# Reading a minibinder's interface with BTBD19

A glutamate sits on a helix of human BTB/POZ domain-containing protein 19 (BTBD19), between an exposed strand edge and a largely nonpolar patch. In the starting complex, an 81-residue minibinder surrounded it with an arginine, a tyrosine and a phenylalanine.

Target sequence: MEPLGLVVHGKAEPFSAALRSLVNNPRYSDVCFVVGQERQEVFAHRCLLACRCNFFQRLLGTEPGPGVPSPVVLSTVPTEAFLAVLEFLYTNSVKLYRHSVLEVLTAAVEYGLEELRELCLQFVVKVLDVDLVCEALQVAVTFGLGQLQERCVAFIEAHSQEALRTRGFLELSAAALLPLLRSDKLCVDEAELVRAARSWARVGAAVLERPVAEVAAPVVKELRLALLAPAELSALEEQNRQEPLIPVEQIVEAWKCHALRRGDEARGAPCRRRRGTLPREHHRFLDLSFK

Starting binder: SKIVFIRIWLWRHSPERIIRYAWEEAREYAEEGYEVWIFIYGGTEEELRRIFEALKELLEKAGLKVRIEIKDGTIWIEARE

All structures and outcomes here were predicted by a model, and none was tested in the laboratory.

That glutamate was the target's E110, and the binder residues around it were R7, Y41 and F5. The binder's first strand paired with the backbone of the target's V73 and S75, while the binder's W9 and W37 covered surfaces on either side. Replacements always refer to the binder, and each design was built on the best one so far, called the working design.

## L10A+S14T+R17M

The predicted call for L10A+S14T+R17M was slightly reduced binding. The binder's S14 had hydrogen-bonded to the target's E209, and R17 had formed a salt bridge with it. T14 instead rested against the target's L208 and R210, and M17 kept only an uncharged contact with E209. A10 gave up a marginal contact with the target's L208, and the binder's E16 lost its salt bridge to the target's R210. Losing polar partners for this charged loop may explain the decline. The starting design stayed in place.

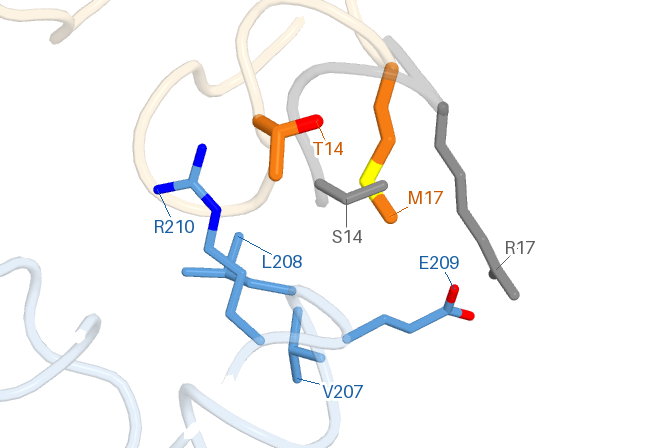
S14T and R17M near the target's V207, L208, E209 and R210, with old side chains gray, new ones orange and target residues blue. Each close-up shows one of several predicted models, with close polar atoms joined by dashes; the discussion ignores those that don't recur across predictions.

## W9L+W37E+R67D

Carrying W9L+W37E+R67D, the binder was predicted to be far weaker than the working design. W9 had covered the target's T106 and F143, and W37 its F55, R58 and L59, while R67 had sat near the like-charged R58. The model could not place the new binder reliably, so there were no new contacts to read. Removing the broad tryptophan rings plausibly cost nonpolar coverage, but no single replacement could be blamed. None was kept.

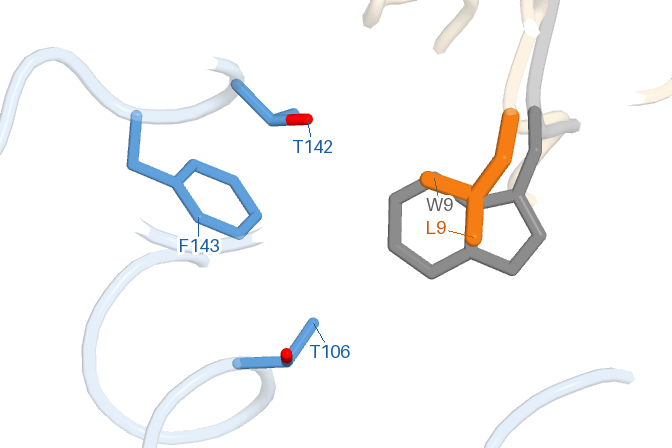
W9L beside the target's T106, T142 and F143.

## L10A+F39R+I68V

Our model estimated that L10A+F39R+I68V boosted binding slightly. The binder's F39 had made no lasting contact, whereas the long arginine replacing it donated a hydrogen bond to the backbone of the target's E110. Position 10 grazed the target's L208 before and after, and position 68 stayed off the interface. The new bond was a plausible contributor, though it was not tested alone. This became the working design.

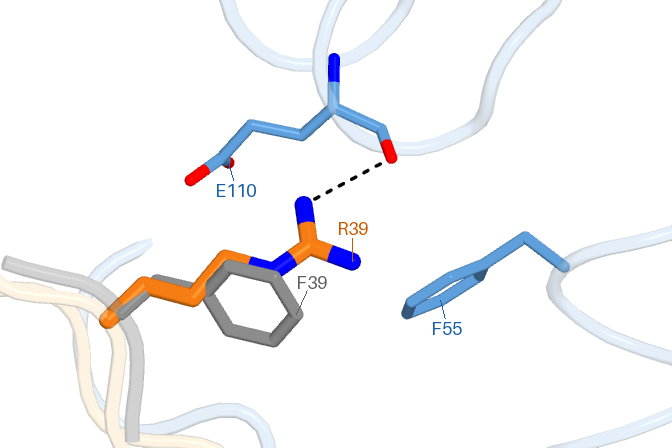
F39R with the target's F55 and E110.

## R12M+R39M+V68I

With R12M+R39M+V68I, predicted affinity worsened slightly. Methionine's side chain cannot donate a hydrogen bond, and the link from position 39 to the target's E110 disappeared. R12 had skimmed the target's V207 and L208, M12 skimmed only V207, and I68 made no contact. The binder's F5 regained the target's F55, a contact lost in the previous design. The result fitted a modest role for arginine at 39, and the working design stood.

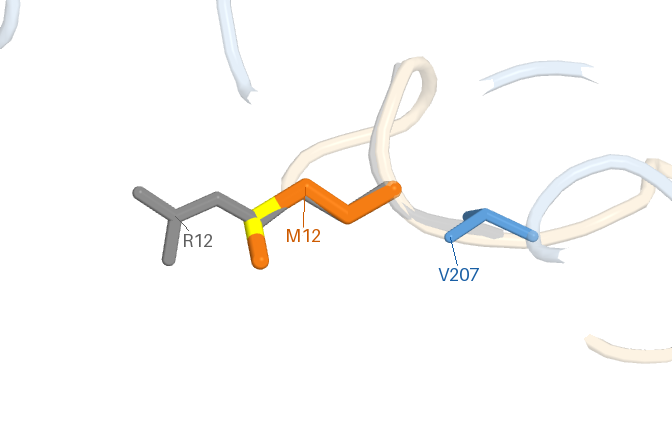
R12M next to the target's V207.

## R7M+V68I

For R7M+V68I, the prediction was greatly reduced binding. The binder's R7 had formed salt bridges with the target's E103 and E110. M7 still lay against the target's T76 and E110, and its backbone bonded to T76, but it offered the acids no positive charge. Because V68I had just appeared in a design with only a slight decline, the missing charge was the likelier cause. Both replacements were dropped.

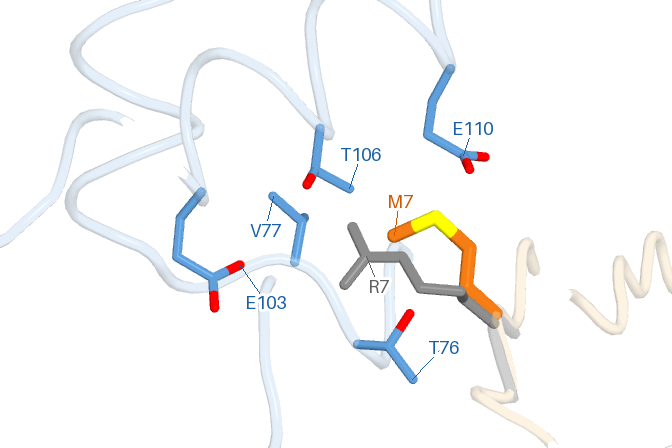
R7M among the target's T76, V77, E103, T106 and E110.

## H13W+R39F+V68I

With H13W+R39F+V68I, the binder was expected to be slightly weaker than the working design. H13 had brushed the target's V207 and L208, and the bulkier W13 merely brushed L208. F39 lost the bond to the target's E110 backbone, and I68 again made no contact. The binder's F5 shifted from the target's E110 toward F55 and L59, and W9 gained the target's T142. Both designs that removed R39 also reverted position 68, so those effects could not be separated. The working design was unchanged.

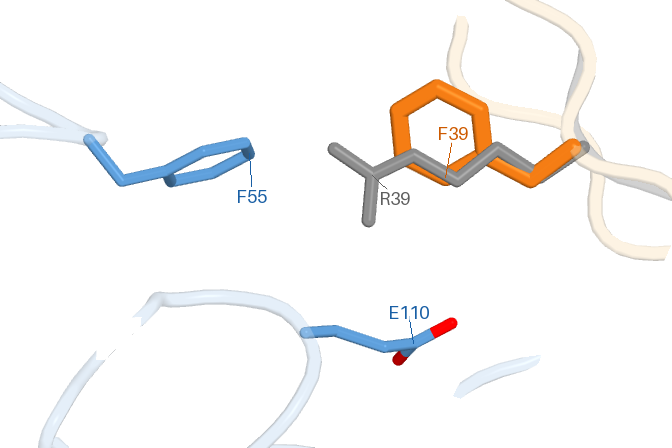
R39F with the target's F55 and E110.

## F52L+R67E+W76Y

The model estimated that F52L+R67E+W76Y strengthened binding. None of these positions held a steady target contact before or after, and the only gain was the binder's F5 returning to the target's F55. The contacts did not really explain the result. Glutamate at 67 might suit the neighbourhood of the target's positive R58, or the binder's own packing might have shifted. All three replacements entered the working design.

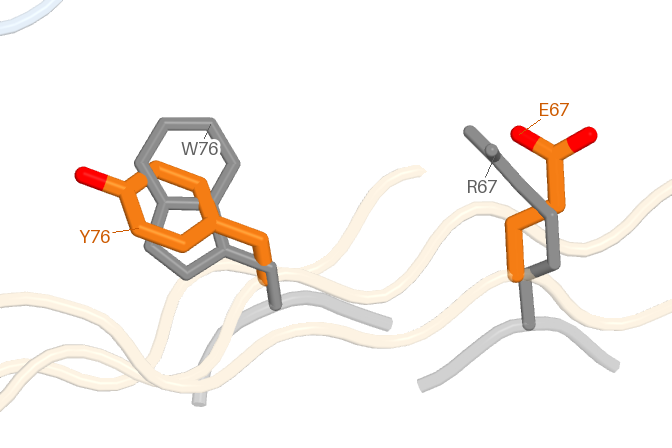
R67E and W76Y, with no target residue close enough to be drawn.

## R12K

With R12K alone, predicted affinity was about maintained. Lysine kept the positive charge and, like arginine, only grazed the target's V207 and L208. Contacts shuffled elsewhere: the target's R210, for example, exchanged the binder's E47 for E16 as its salt-bridge partner. A conservative change at the rim apparently mattered little, and it was not adopted here.

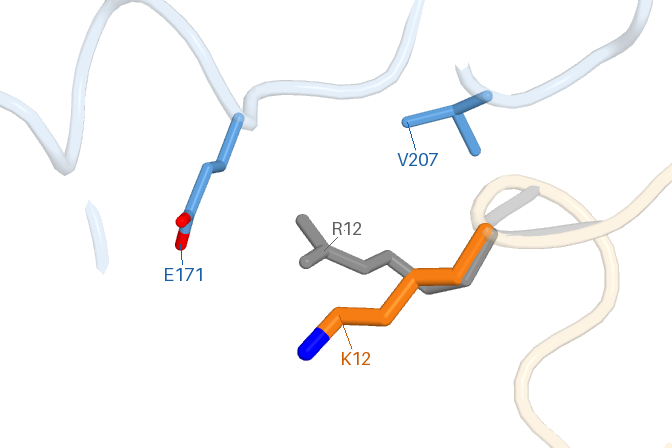
R12K near the target's E171 and V207.

## F5W+W37Y+R39F

The predicted call for F5W+W37Y+R39F was much weaker binding. W5 preserved the strand pairing but traded the target's E110 for L59. Y37 no longer held the target's F55, R58 and L59 as tryptophan had, and F39 lost arginine's contacts with the target's F55 and E110. The binder's E78 also lost its salt bridge to the target's R58.

R39F had earlier accompanied only a slight decline, which pointed toward position 5, position 37 or the combination. Aromatic side chains differ in size and shape, so exchanging them is not necessarily conservative. The design was set aside.

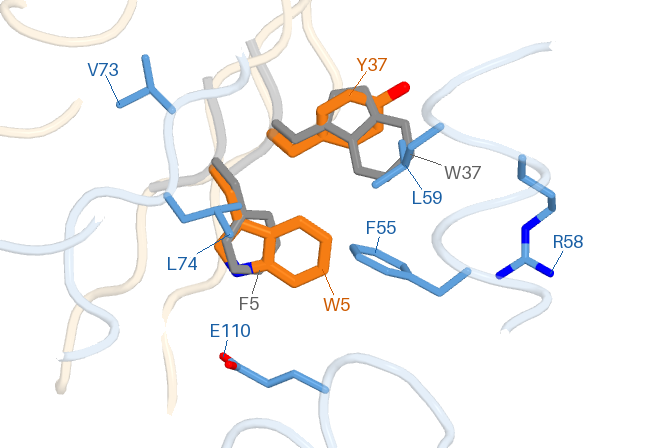
F5W and W37Y with the target's F55, R58, L59, V73, L74 and E110.

## R12K+E45P

Carrying R12K+E45P, the binder was predicted to bind about as well as the working design. Position 12 remained at the fringe of the target's V207 and L208, position 45 had no lasting contact either way, and the binder's R39 slipped off the target's F55. Proline often disrupts helices, but it may have been tolerated near the start of this one. Neither replacement was carried forward.

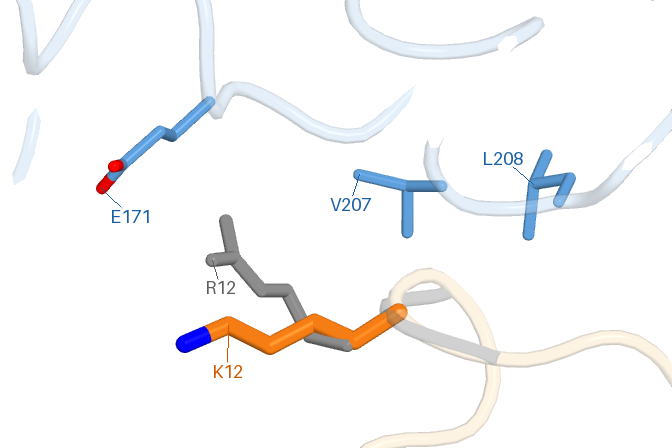
R12K beside the target's E171, V207 and L208.

## I3F+Y41K+E78Q

Our model estimated that I3F+Y41K+E78Q diminished binding sharply. I3 had leaned on the target's L59, whereas the larger F3 met its P66 and P69. K41 stayed against the target's T142 and F143 but lost tyrosine's hydrogen bond to E110, forming no salt bridge despite its charge. Neutral Q78 gave up the salt bridge with the target's R58. Backbone pairing also frayed at the target's P71 and S75. Any of these losses could have mattered, and the design was discarded.

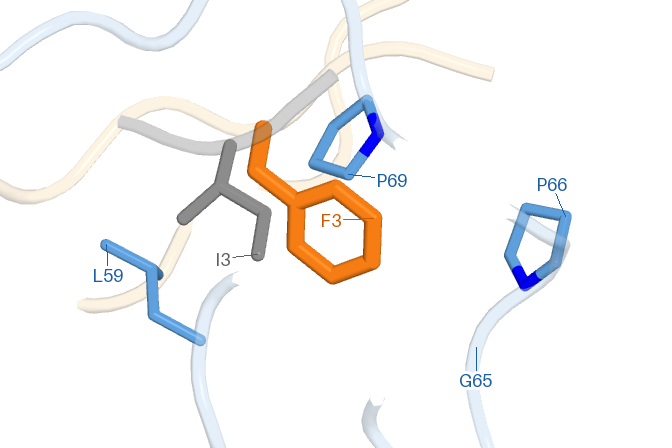
I3F with the target's L59, G65, P66 and P69.

## K2T+R12K

With K2T+R12K, predicted affinity improved. K2 had rested on the target's P71, while T2 lay against S70 and V72, and the binder's Y34 gained a hydrogen bond to P71's backbone. K12 only skimmed the target's V207. Since R12K alone had been neutral on the same background, K2T probably drove the gain. Threonine's short, branched side chain favors an extended backbone, which may suit the entrance to the paired strand. Both replacements joined the working design.

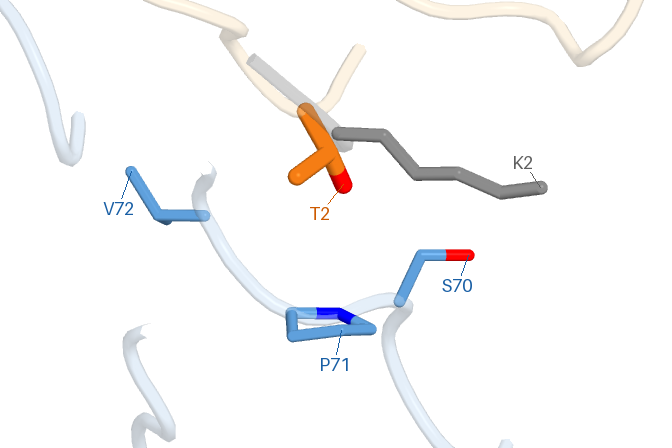
K2T alongside the target's S70, P71 and V72.

## W11Q

For W11Q, the prediction was essentially unchanged binding. W11 had lain across the target's Q138, T142 and S173. Q11 lost T142, kept the others and hydrogen-bonded to Q138. On this polar patch, a hydrogen bond may have offset the smaller surface. The working design retained W11.

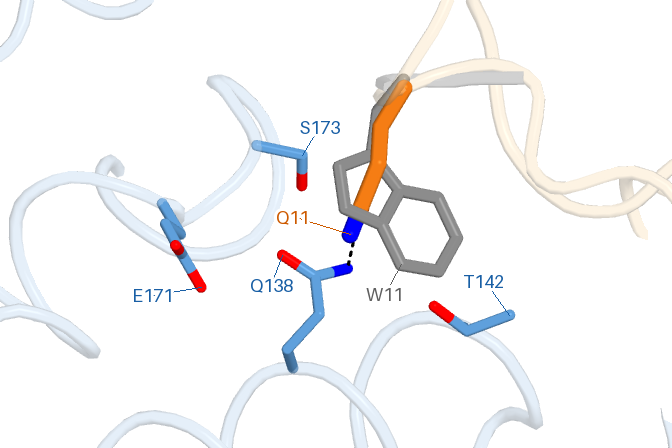
W11Q with the target's Q138, T142, E171 and S173.

## E47W

Carrying E47W, the binder was expected to be about as strong as the working design. E47's salt bridge with the target's R210 gave way to a ring lying against L208 and R210. Elsewhere, the binder's S14 and R17 gained contact with the target's E209, while F5 lost the target's F55 and Y29 lost its hydrogen bond to the target's R39. Gains and losses seemingly cancelled, and E47 stayed.

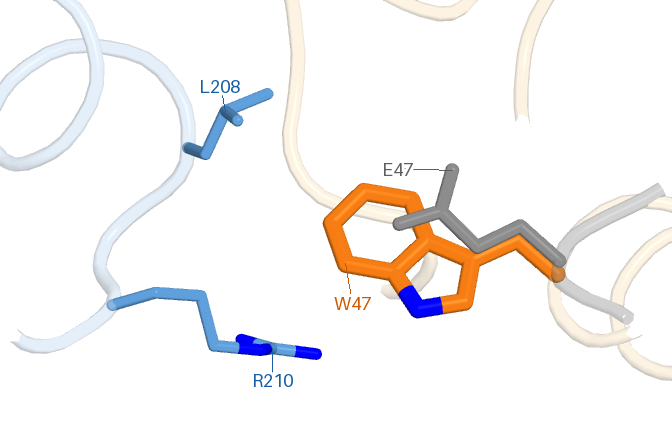
E47W against the target's L208 and R210.

## K2T+L10A+R12K+F39R+F52L+R67E+I68V+W76Y

The best design overall was the one reached by adding K2T+R12K. It was predicted to bind far better than the start, and its interface was modelled with confidence.

Final binder: STIVFIRIWAWKHSPERIIRYAWEEAREYAEEGYEVWIRIYGGTEEELRRILEALKELLEKAGLKVEVEIKDGTIYIEARE

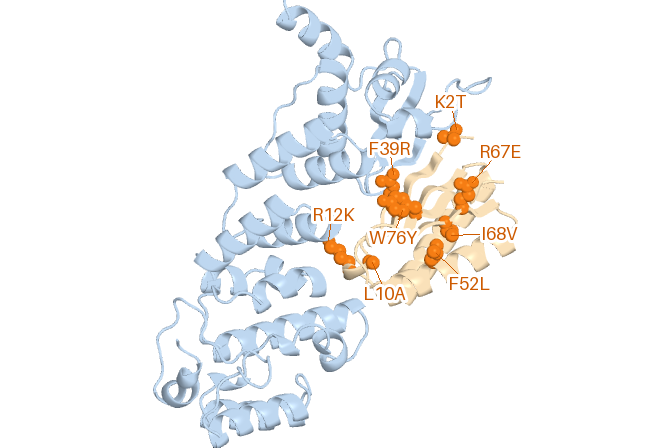
The whole final complex, with the target pale blue, the binder pale orange and side chains that differ from the start as orange spheres.

## What BTBD19 wants from a binder

The predictions favored a binder strand paired with the target's V73 to S75, carrying nonpolar I3 and F5 and probably helped by threonine at 2. Around the target's E110, they favored positive R7, which also reached the target's E103, together with Y41's ring and hydroxyl and, more tentatively, R39 as a donor to the backbone. On the flanks, the best design kept W9 over the target's T106 and F143, W37 over its F55 and L59, and acidic E78 opposite its R58.

Binder positions 11, 12, 45 and 47 tolerated the replacements in the neutral designs, and L52, E67 and Y76 helped as a group for unclear reasons. The predictions argued against neutralizing R7, shrinking W9 or W37, enlarging I3 or F5, and removing the polar contacts of Y41 and E78, although each of these warnings came from replacements made in combination.